Engineer: The target is a DUF2922 domain-containing protein from Chloroflexota: MLMHDTKLLHVRFNGYSEELALDTLALRPNASDAELRVALAKHYDCAVEALDDYVVVREPQAIIIRPVAFYG

The starting antibody Fv, numbered sequentially along each chain, is: VH: EVQLVESGGGLVQPGRSLRLSCTTSGFKFSKTIISWFRQAPGKGLEWVGFIRSKFRGYTAEYAAFVKGRFTISRDDSRSIAYLQMTSLKPEDTAVYYCSRIDKEERGFKYWGQGTLVTVSS VL: DILMTQTPLSLSVTPGQPASISCKSSQSLVDEFGFNLLYWYLQKPGQSPQLLIYEASNRASGVPERFSGSGSGTDFTLKIRRVEAEDVGVYYCMQLFEMPPTFGQGTKVEIK

Predicted starting complex, target first:
């Protein structure tokens, strides 16, 4: 299935990586870090605080969310 | 301002135990990873271990040289992390630092001044 | 464990002249997102380590512009365009790519 010009969210969570379209999560391209964490906590069915040691790195073509240290 | 202050160092005999404290202020301690590092006199830096936040289950990771002798713990209500050291050896002689990772610069940016542990007969 | 090798181990520099420090890792530090998980620290005499460069090439806040980092994969360089007296100390590279975090052996920088 083709995705039309949507910015991708690249996530490393609990040792597993995936790419998610922002619009699939009902997020705007300018979503705040807090909005991203809330949407991802809902997606992964975890407390938002479980993402407290994750970082949001914004690149021209993607938004990356990963643990701040060691992929785990 | 962000502060970390290590304490509890001193001279101990081999085989004995010592608990170091990392007292913190100026940030949301409960939301952070706290790491311990050490530096033997005249030598380089070495990672000891770290402890994750409550919502990561307070899990801890340790360097291989620890071999079960050290335990990292934390008291979120007091904003203090601990390094419990047992079965101390002369090679454990070092300045011990605690450090907080920074989410914007994604590395260990904030360090205490260190506390010296000397293990000698 | 990832071995981090620094060269030179000691460097004596005339004030105002450039300095360059190499750090080589025993395996690639490029993560799945394309970031190089390589960090540079300065430990001034009698002080704690100070973060200079994060993820190979980004200056930490408050770090003077004369410091720059470059490199990718296994080969990384810290450069000081014009060394000042306050830059003396031991420089370390460190990787956060995999457990355990490991440091280079350090490069002592002195003014001659």
């Amino acid at each position: 299935m083709l995705m039309h010009d949507t910015k991708l969210l690249h996530v490393r969570f609990n040792g597993y990586s995936e790419e998610l379209a922002l619009d699939t999560l009902a997020l705007r391209p300018n979503a705040s870090d807090a909005e991203l964490r809330v949407a991802l906590a809902k997606h992964y069915d975890c407390a938002v605080e479980a993402l407290d040691d994750y970082v949001v790195v914004r690149e021209p073509q993607a938004i990356i969310i990963r643990p701040v240290a060691f992929y785990g | 301002e962000v502060q970390l202050v290590e304490s509890g160092g001193g001279l101990v005999q081999p085989g004995r135990s010592l608990r170091l404290s990392c007292t913190t202020s100026g940030f949301k301690f409960s939301k952070t990873i706290i790491s311990w590092f050490r530096q033997a006199p005249g030598k380089g830096l070495e990672w000891v271990g770290f402890i994750r936040s409550k919502f990561r289950g307070y899990t801890a990771e340790y360097a291989a040289f620890v071999k079960g002798r050290f335990t990292i713990s934390r008291d979120d209500s007091r904003s203090i992390a601990y390094l419990q050291m047992t079965s101390l050896k002369p090679e454990d002689t070092a300045v011990y630092y605690c450090s907080r990772i920074d989410k914007e610069e994604r590395g260990f940016k904030y360090w205490g001044q260190g506390t010296l542990v000397t293990v000698s007969s | 464990d990832i071995l981090m090798t620094q060269t030179p181990l000691s460097l004596s520099v005339t004030p105002g002249q450039p300095a360059s420090i190499s750090c080589k890792s025993s395996q690639s530090l490029v993560d799945e997102f394309g970031f190089n998980l390589l960090y540079w620290y300065l430990q001034k005499p009698g002080q704690s380590p100070q973060l200079l460069i994060y993820e190979a090439s980004n200056r930490a806040s408050g770090v003077p512009e004369r410091f720059s980092g470059s490199g990718s994969g296994t080969d990384f360089t810290l450069k000081i365009r014009r060394v000042e007296a306050e830059d003396v100390g031991v420089y370390y590279c460190m990787q956060l790519f995999e457990m355990p975090p490991t440091f280079g052996q350090g490069t002592k920088v002195e003014i001659k």

Analyst: Every structure and effect here is computed by prediction, not measured.

Engineer: With the starting design as our template, is the VL D31->Q + VL F35->I variant stronger or weaker?

Analyst: Weaker, by prediction. In CDR-L1, D31 hydrogen-bonds to and rests against target Y71, while F35 covers target V57, E59 and I64. Isoleucine may cover that patch less well than a flat ring, but the variant has no reliable pose to check.

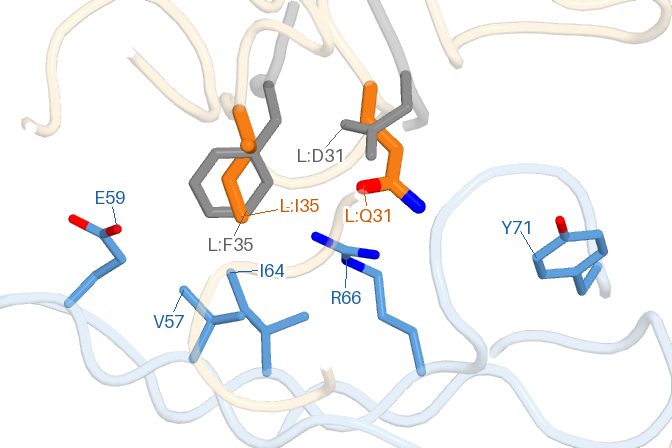
VL D31->Q + VL F35->I near target V57, I64 and Y71, with old side chains gray, new ones orange and target residues blue. Here and below, any dashes link polar atoms that lie close in one sampled model; the description keeps to bonds found in a majority of the models.

Engineer: Where does VL D31->V + VL E32->Q stand relative to the template?

Analyst: Level in predicted binding, so the template stays. V31 still lies against target Y71, without the hydrogen bond. Q32 gives up a salt bridge to target R12 and a hydrogen bond to S17, and only grazes the surface. Those polar bonds seem dispensable in this pairing.

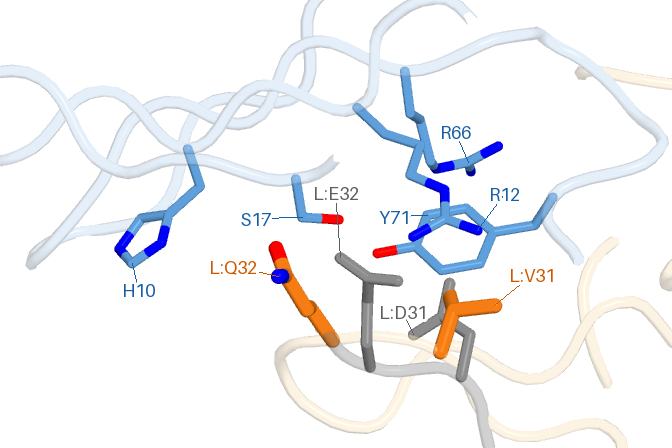
VL D31->V + VL E32->Q with target R12, S17 and Y71.

Engineer: Before I order VH I101->W + VL M99->L, does it hurt binding?

Analyst: Yes, predicted binding suffers. I101 in CDR-H3 touches target V68, and M99 in CDR-L3 touches target F70. Tryptophan could be too bulky beside V68, though the new placement is uncertain and the leucine may also matter.

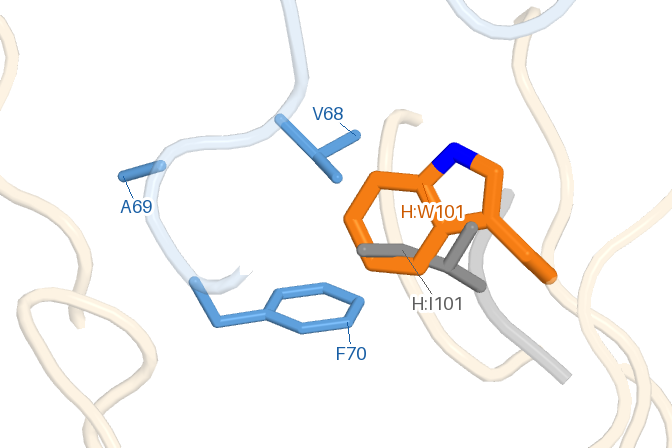
VH I101->W beside target V68, A69 and F70.

Engineer: True or false: VH K103->W + VL F33->Y changes binding very little.

Analyst: False; predicted binding deteriorates sharply. K103 in CDR-H3 hydrogen-bonds to the backbone of target D52 and leans on V55. VL F33 nestles among target H10, R12, I64, R66 and Y71. Either a large indole or an added hydroxyl might crowd its site, but no dependable pose emerges.

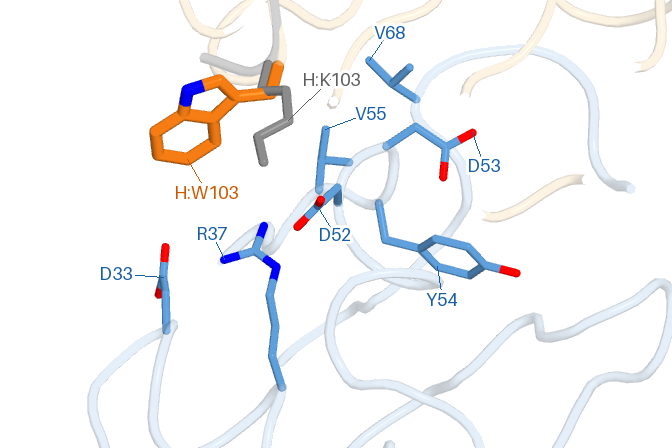
VH K103->W, overlaid on the earlier pose, near target R37, D52 and V55.

Engineer: How does VL E32->D + VL F35->K affect recognition?

Analyst: Recognition is predicted to suffer, and the docking is unresolved. Aspartate keeps the charge but has less reach toward target R12 and S17. Lysine puts a charge where a ring covered target V57 and I64, a plausible cost on a hydrophobic patch.

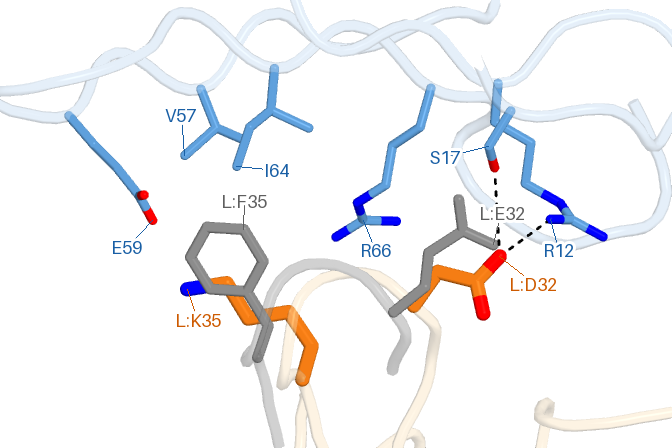
VL E32->D + VL F35->K with target R12, S17, V57 and I64.

Engineer: Stronger or weaker for VH I101->G + VH K103->R?

Analyst: Weaker in the model. Glycine removes the side chain that meets target V68, and arginine keeps a positive charge at a position already close to target R37. Both are possible liabilities, though the new contacts can't be established.

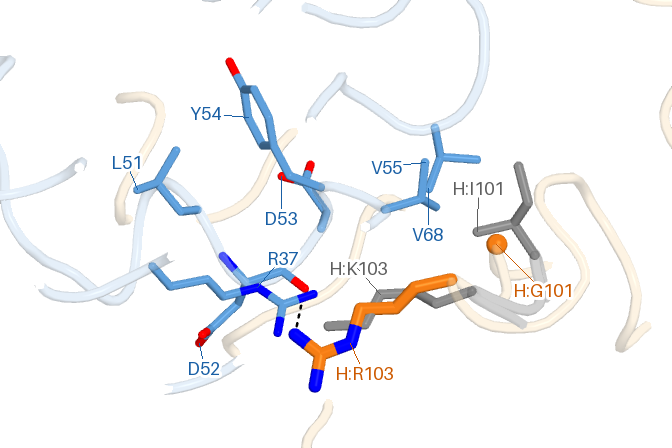
VH I101->G + VH K103->R near target R37, D52 and V68.

Engineer: Where does VH I101->L + VL L37->K land against the template?

Analyst: About level in predicted binding, and it isn't kept. L101 retains target V68 and adds Y71. In CDR-L1, K37 trades leucine's contact with Y71 for a hydrogen bond to the V68 backbone, while approaching the like charge of target R66. Gains and costs may cancel.

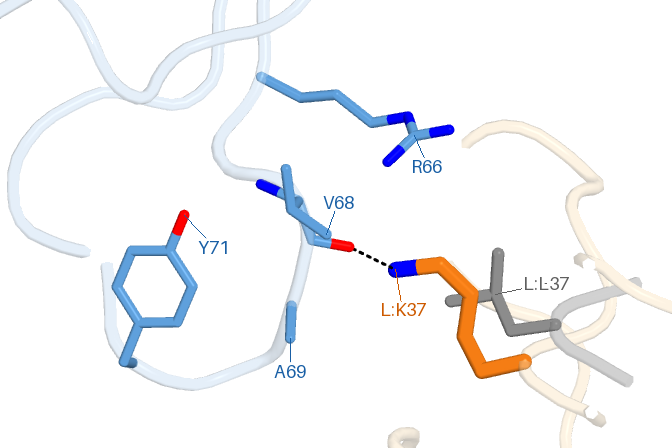
VL L37->K among target R66, V68 and Y71.

Engineer: Would ordering VH I33->V + VL D31->S cost us binding?

Analyst: Yes, according to the prediction. I33 in CDR-H1 only brushes target D53 and V68, while VL D31 bonds to target Y71. Both side chains shrink, but with no trustworthy pose, the contacts don't explain the decline.

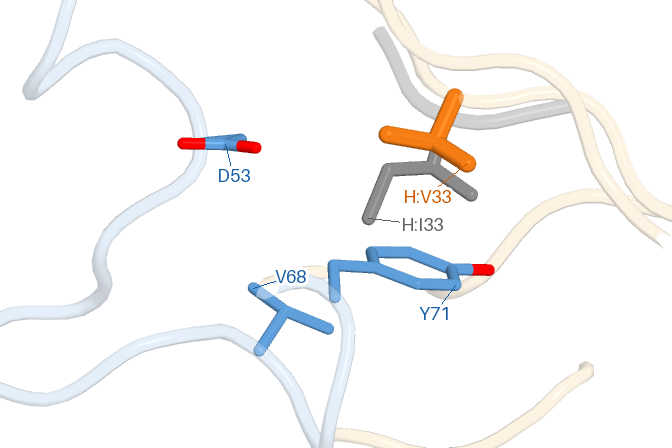
VH I33->V near target D53, V68 and Y71.

Engineer: VH R106->H + VL E32->V makes little difference: true or false?

Analyst: False; computed binding drops. R106 in CDR-H3 lies across target V55 and V57, despite nearby R66, and histidine may lack that reach. Valine cannot make VL E32's polar bonds, although the glutamine variant tolerates losing them. That casts some suspicion on histidine, without a settled pose to confirm it.

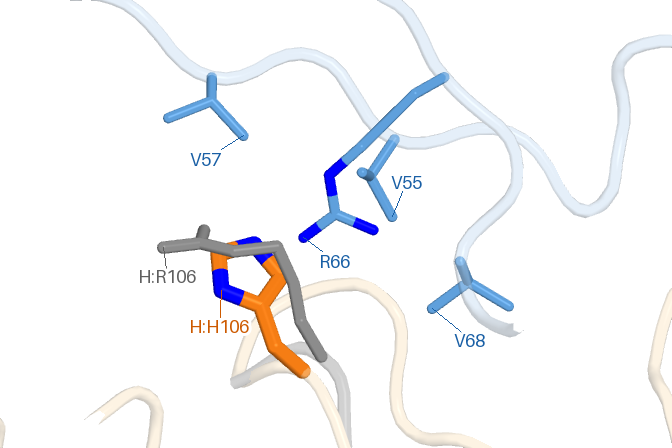
VH R106->H, overlaid on the earlier pose, with target V55, V57 and R66.

Engineer: What does VH K103->F + VH R106->Y do to recognition?

Analyst: Predicted recognition suffers badly. Two flexible, charged chains that touch target V55 become rigid rings. Removing positive charge near target R37 and R66 evidently isn't enough. Shape may be the problem, though the model can't place this variant with confidence.

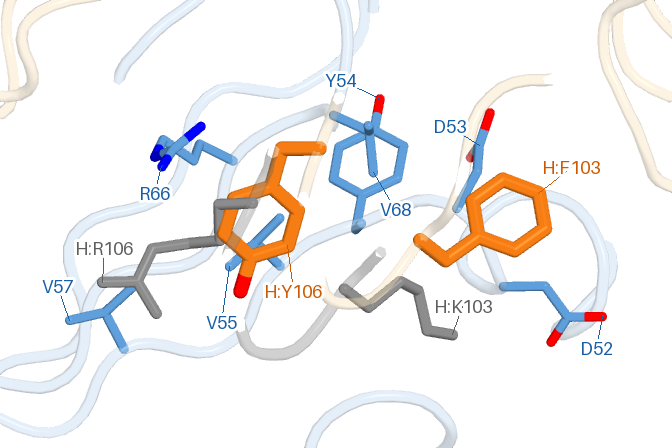
VH K103->F + VH R106->Y with target D52, V55, V57 and R66.

Engineer: Which word fits VH K31->E + VL L37->H, stronger or weaker?

Analyst: Stronger, as modelled, and it becomes the template. E31 in CDR-H1 loses lysine's salt bridge to target D52 and sits against the acidic E49 and D52, which hardly explains a gain. H37 keeps the contact with target Y71. Meanwhile VH K103 forms a salt bridge with D52, and VH R56 gains target A50. That rearrangement may help, but neither mutation can take sole credit.

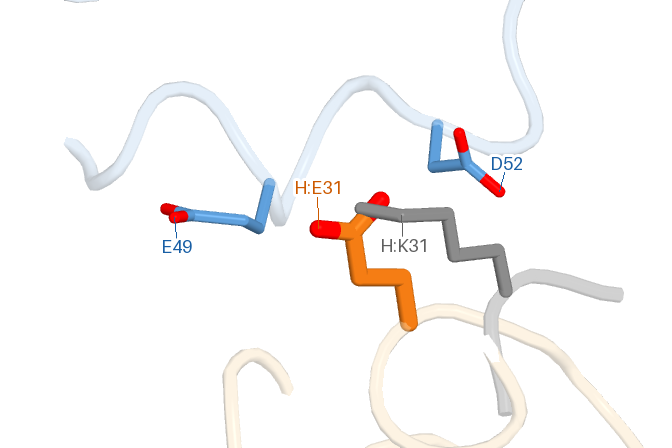
VH K31->E beside target E49 and D52.

Engineer: Where does VL F35->L + VL F97->V stand against this template?

Analyst: Far behind in predicted binding. F35 now covers target V57, I64 and R66. F97 in CDR-L3 rests on target Y71 and makes backbone hydrogen bonds with Y71 and G72. Smaller aliphatic side chains probably leave both sites underfilled, though no convincing pose is found.

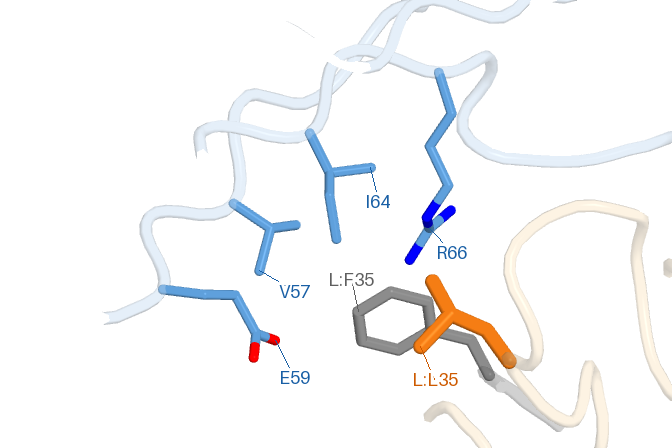
VL F35->L, overlaid on the earlier pose, with target V57, I64 and R66.

Engineer: If I order VL D31->V + VL F97->M, does binding take a hit?

Analyst: Yes, a large predicted one, with the docking left uncertain. Both original residues touch target Y71. V31 is tolerated in an earlier pairing, whereas both F97 replacements accompany steep losses. I suspect the missing ring, though the template has also changed.

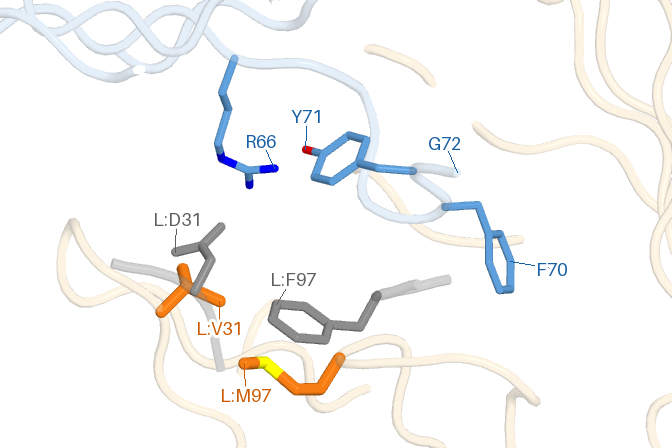
VL D31->V + VL F97->M near target F70, Y71 and G72.

Engineer: True or false: VH K103->V + VL D31->V leaves binding much as it is.

Analyst: False; modelled binding falls steeply. Valine at VH 103 cannot keep the salt bridge to target D52 and may be too short to replace it with useful packing. VL D31's contact with target Y71 is also at stake, and no firm pose separates the effects.

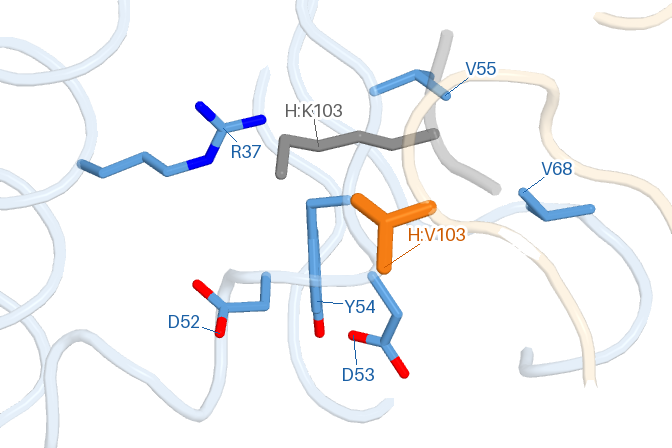
VH K103->V near target R37, D52 and Y54.

Engineer: What is the effect of VH K103->L + VL H37->Y on recognition?

Analyst: Predicted recognition improves greatly, giving a new template. L103 gives up the salt bridge to target D52, but escapes the repulsion from R37 and settles against D53 and Y54. Y37 leaves target Y71, hydrogen-bonds to R12 and lies against R66, A69 and F70. The target's tail also shifts, with VH F50 now meeting Y71 instead of F70 and VH R52 bonding to the G72 backbone. Leucine's moderate size and tyrosine's hydroxyl-tipped ring both seem to fit, but their shares are unknown.

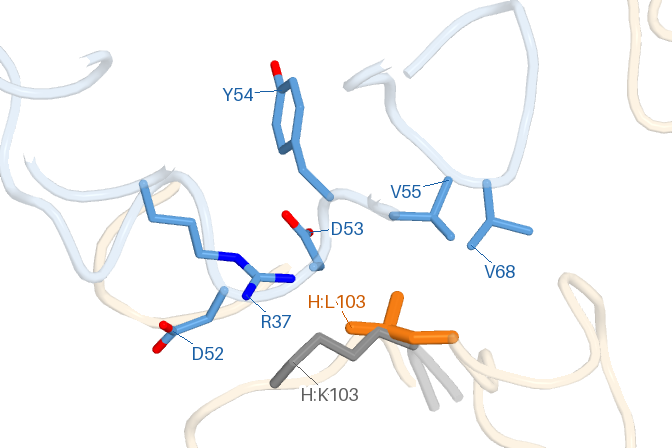
VH K103->L among target R37, D52, D53 and Y54.

Engineer: Is VH R106->E + VL Y39->G stronger or weaker?

Analyst: Much weaker, by prediction. Glutamate might be expected to attract target R66, but it shortens the chain lying over V55 and V57. Y39 in CDR-L1 only skims target V68, yet its ring could support neighboring loops. These are guesses, since the pose is unreliable.

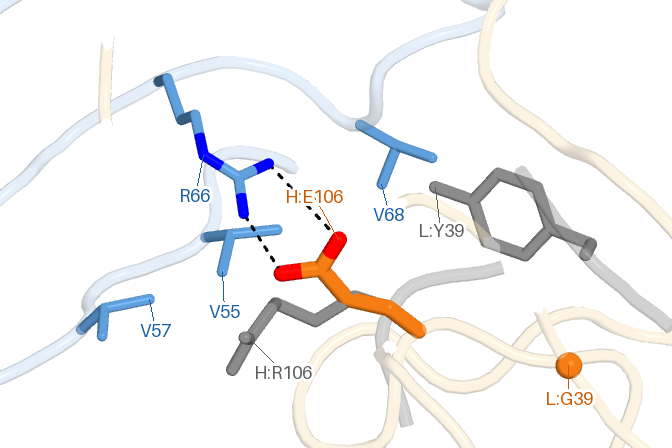
VH R106->E + VL Y39->G with target V55, V57, R66 and V68.

Engineer: How does VH K28->T + VH F50->M compare with the template?

Analyst: It is ahead in predicted binding, and both mutations carry forward. Position 28 in CDR-H1 has no consistent target contact before or after. In CDR-H2, M50 gives up the ring's contact with target Y71 and just brushes G72, while VH R56 gains packing against target D53. Methionine may leave the tail more room, but the contacts don't clearly account for the improvement.

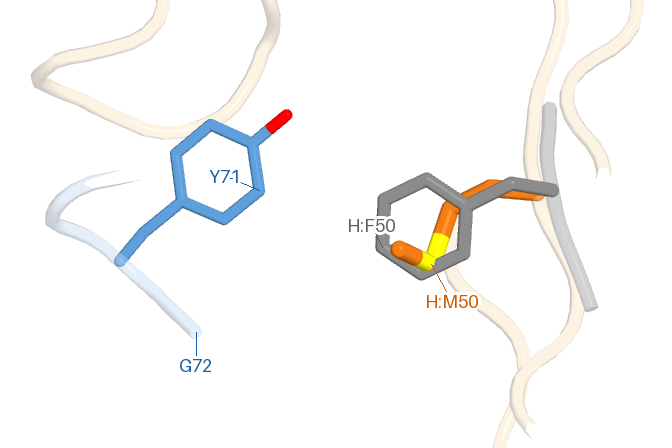
VH F50->M beside target Y71 and G72.

Engineer: Before VH I101->F + VL F33->L goes on the order sheet, does it hurt?

Analyst: Yes, predicted binding suffers severely. Phenylalanine adds bulk beside target V68, as tryptophan does, and leucine removes the ring that spans target H10, R12 and I64. Crowding at one site or a gap at the other is plausible, but no pose is secure enough to tell.

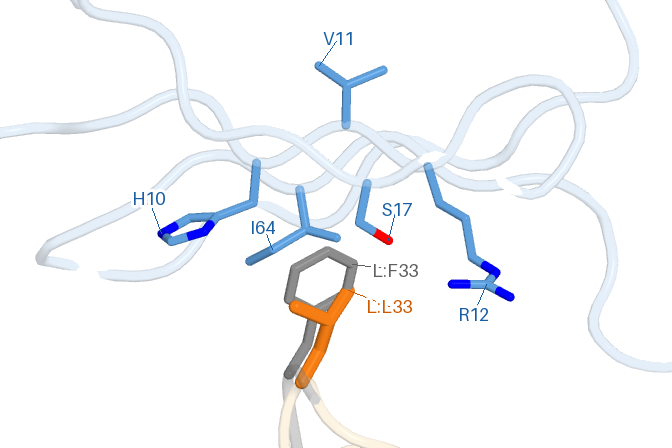
VL F33->L with target H10, R12 and I64.

Engineer: Which design comes out best overall?

Analyst: The one carrying VH K28->T + VH K31->E + VH F50->M + VH K103->L + VL L37->Y. Its predicted binding is far better than the starting design's, and its modelled interface is confident.

Its sequences are: VH: EVQLVESGGGLVQPGRSLRLSCTTSGFTFSETIISWFRQAPGKGLEWVGMIRSKFRGYTAEYAAFVKGRFTISRDDSRSIAYLQMTSLKPEDTAVYYCSRIDLEERGFKYWGQGTLVTVSS VL: DILMTQTPLSLSVTPGQPASISCKSSQSLVDEFGFNYLYWYLQKPGQSPQLLIYEASNRASGVPERFSGSGSGTDFTLKIRRVEAEDVGVYYCMQLFEMPPTFGQGTKVEIK

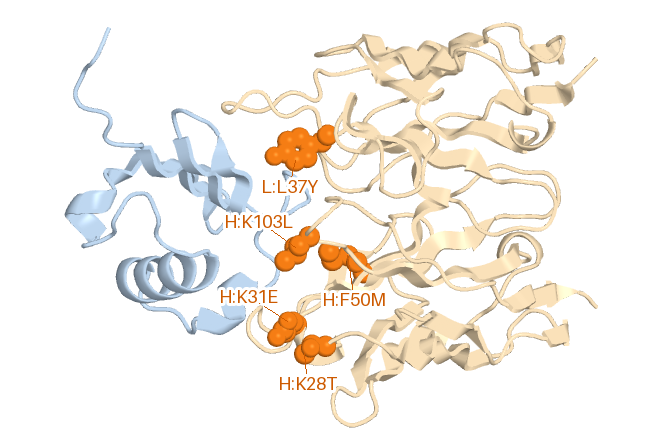
The whole final complex, with the target pale blue, the binder pale orange and side chains that differ from the start as orange spheres.

Engineer: What does this target want from a binder?

Analyst: The predictions favor aromatic rings on its strands and tail, with the caveat that every mutation comes paired with another. That means VL F33 over target H10, R12 and I64, VL F35 over V57, I64 and R66, and VL F97 against F70. Tyrosine at VL 37 combines packing with hydrogen bonds to target R12 and R66, while VL L96, M99 and P101 cradle Y71.

In CDR-H3, they favor medium aliphatic side chains: isoleucine or leucine at VH 101 against target V68, and leucine at VH 103 against D53 and Y54. VH R106 supplies a long chain across target V55 and V57.

Salt bridges complete the modelled interface, from VL D31 and E32 to target R12, VL E55 to target R66, and VH R56 to target D53. Charge alone is a poor guide, since VH E31 and R106 both sit near like charges in the best design. The predictions argue against aromatic bulk at VH 101, 103 and 106, against glycine at VH 101 or valine at VH 103, and against replacing the phenylalanines at VL 33, 35 and 97.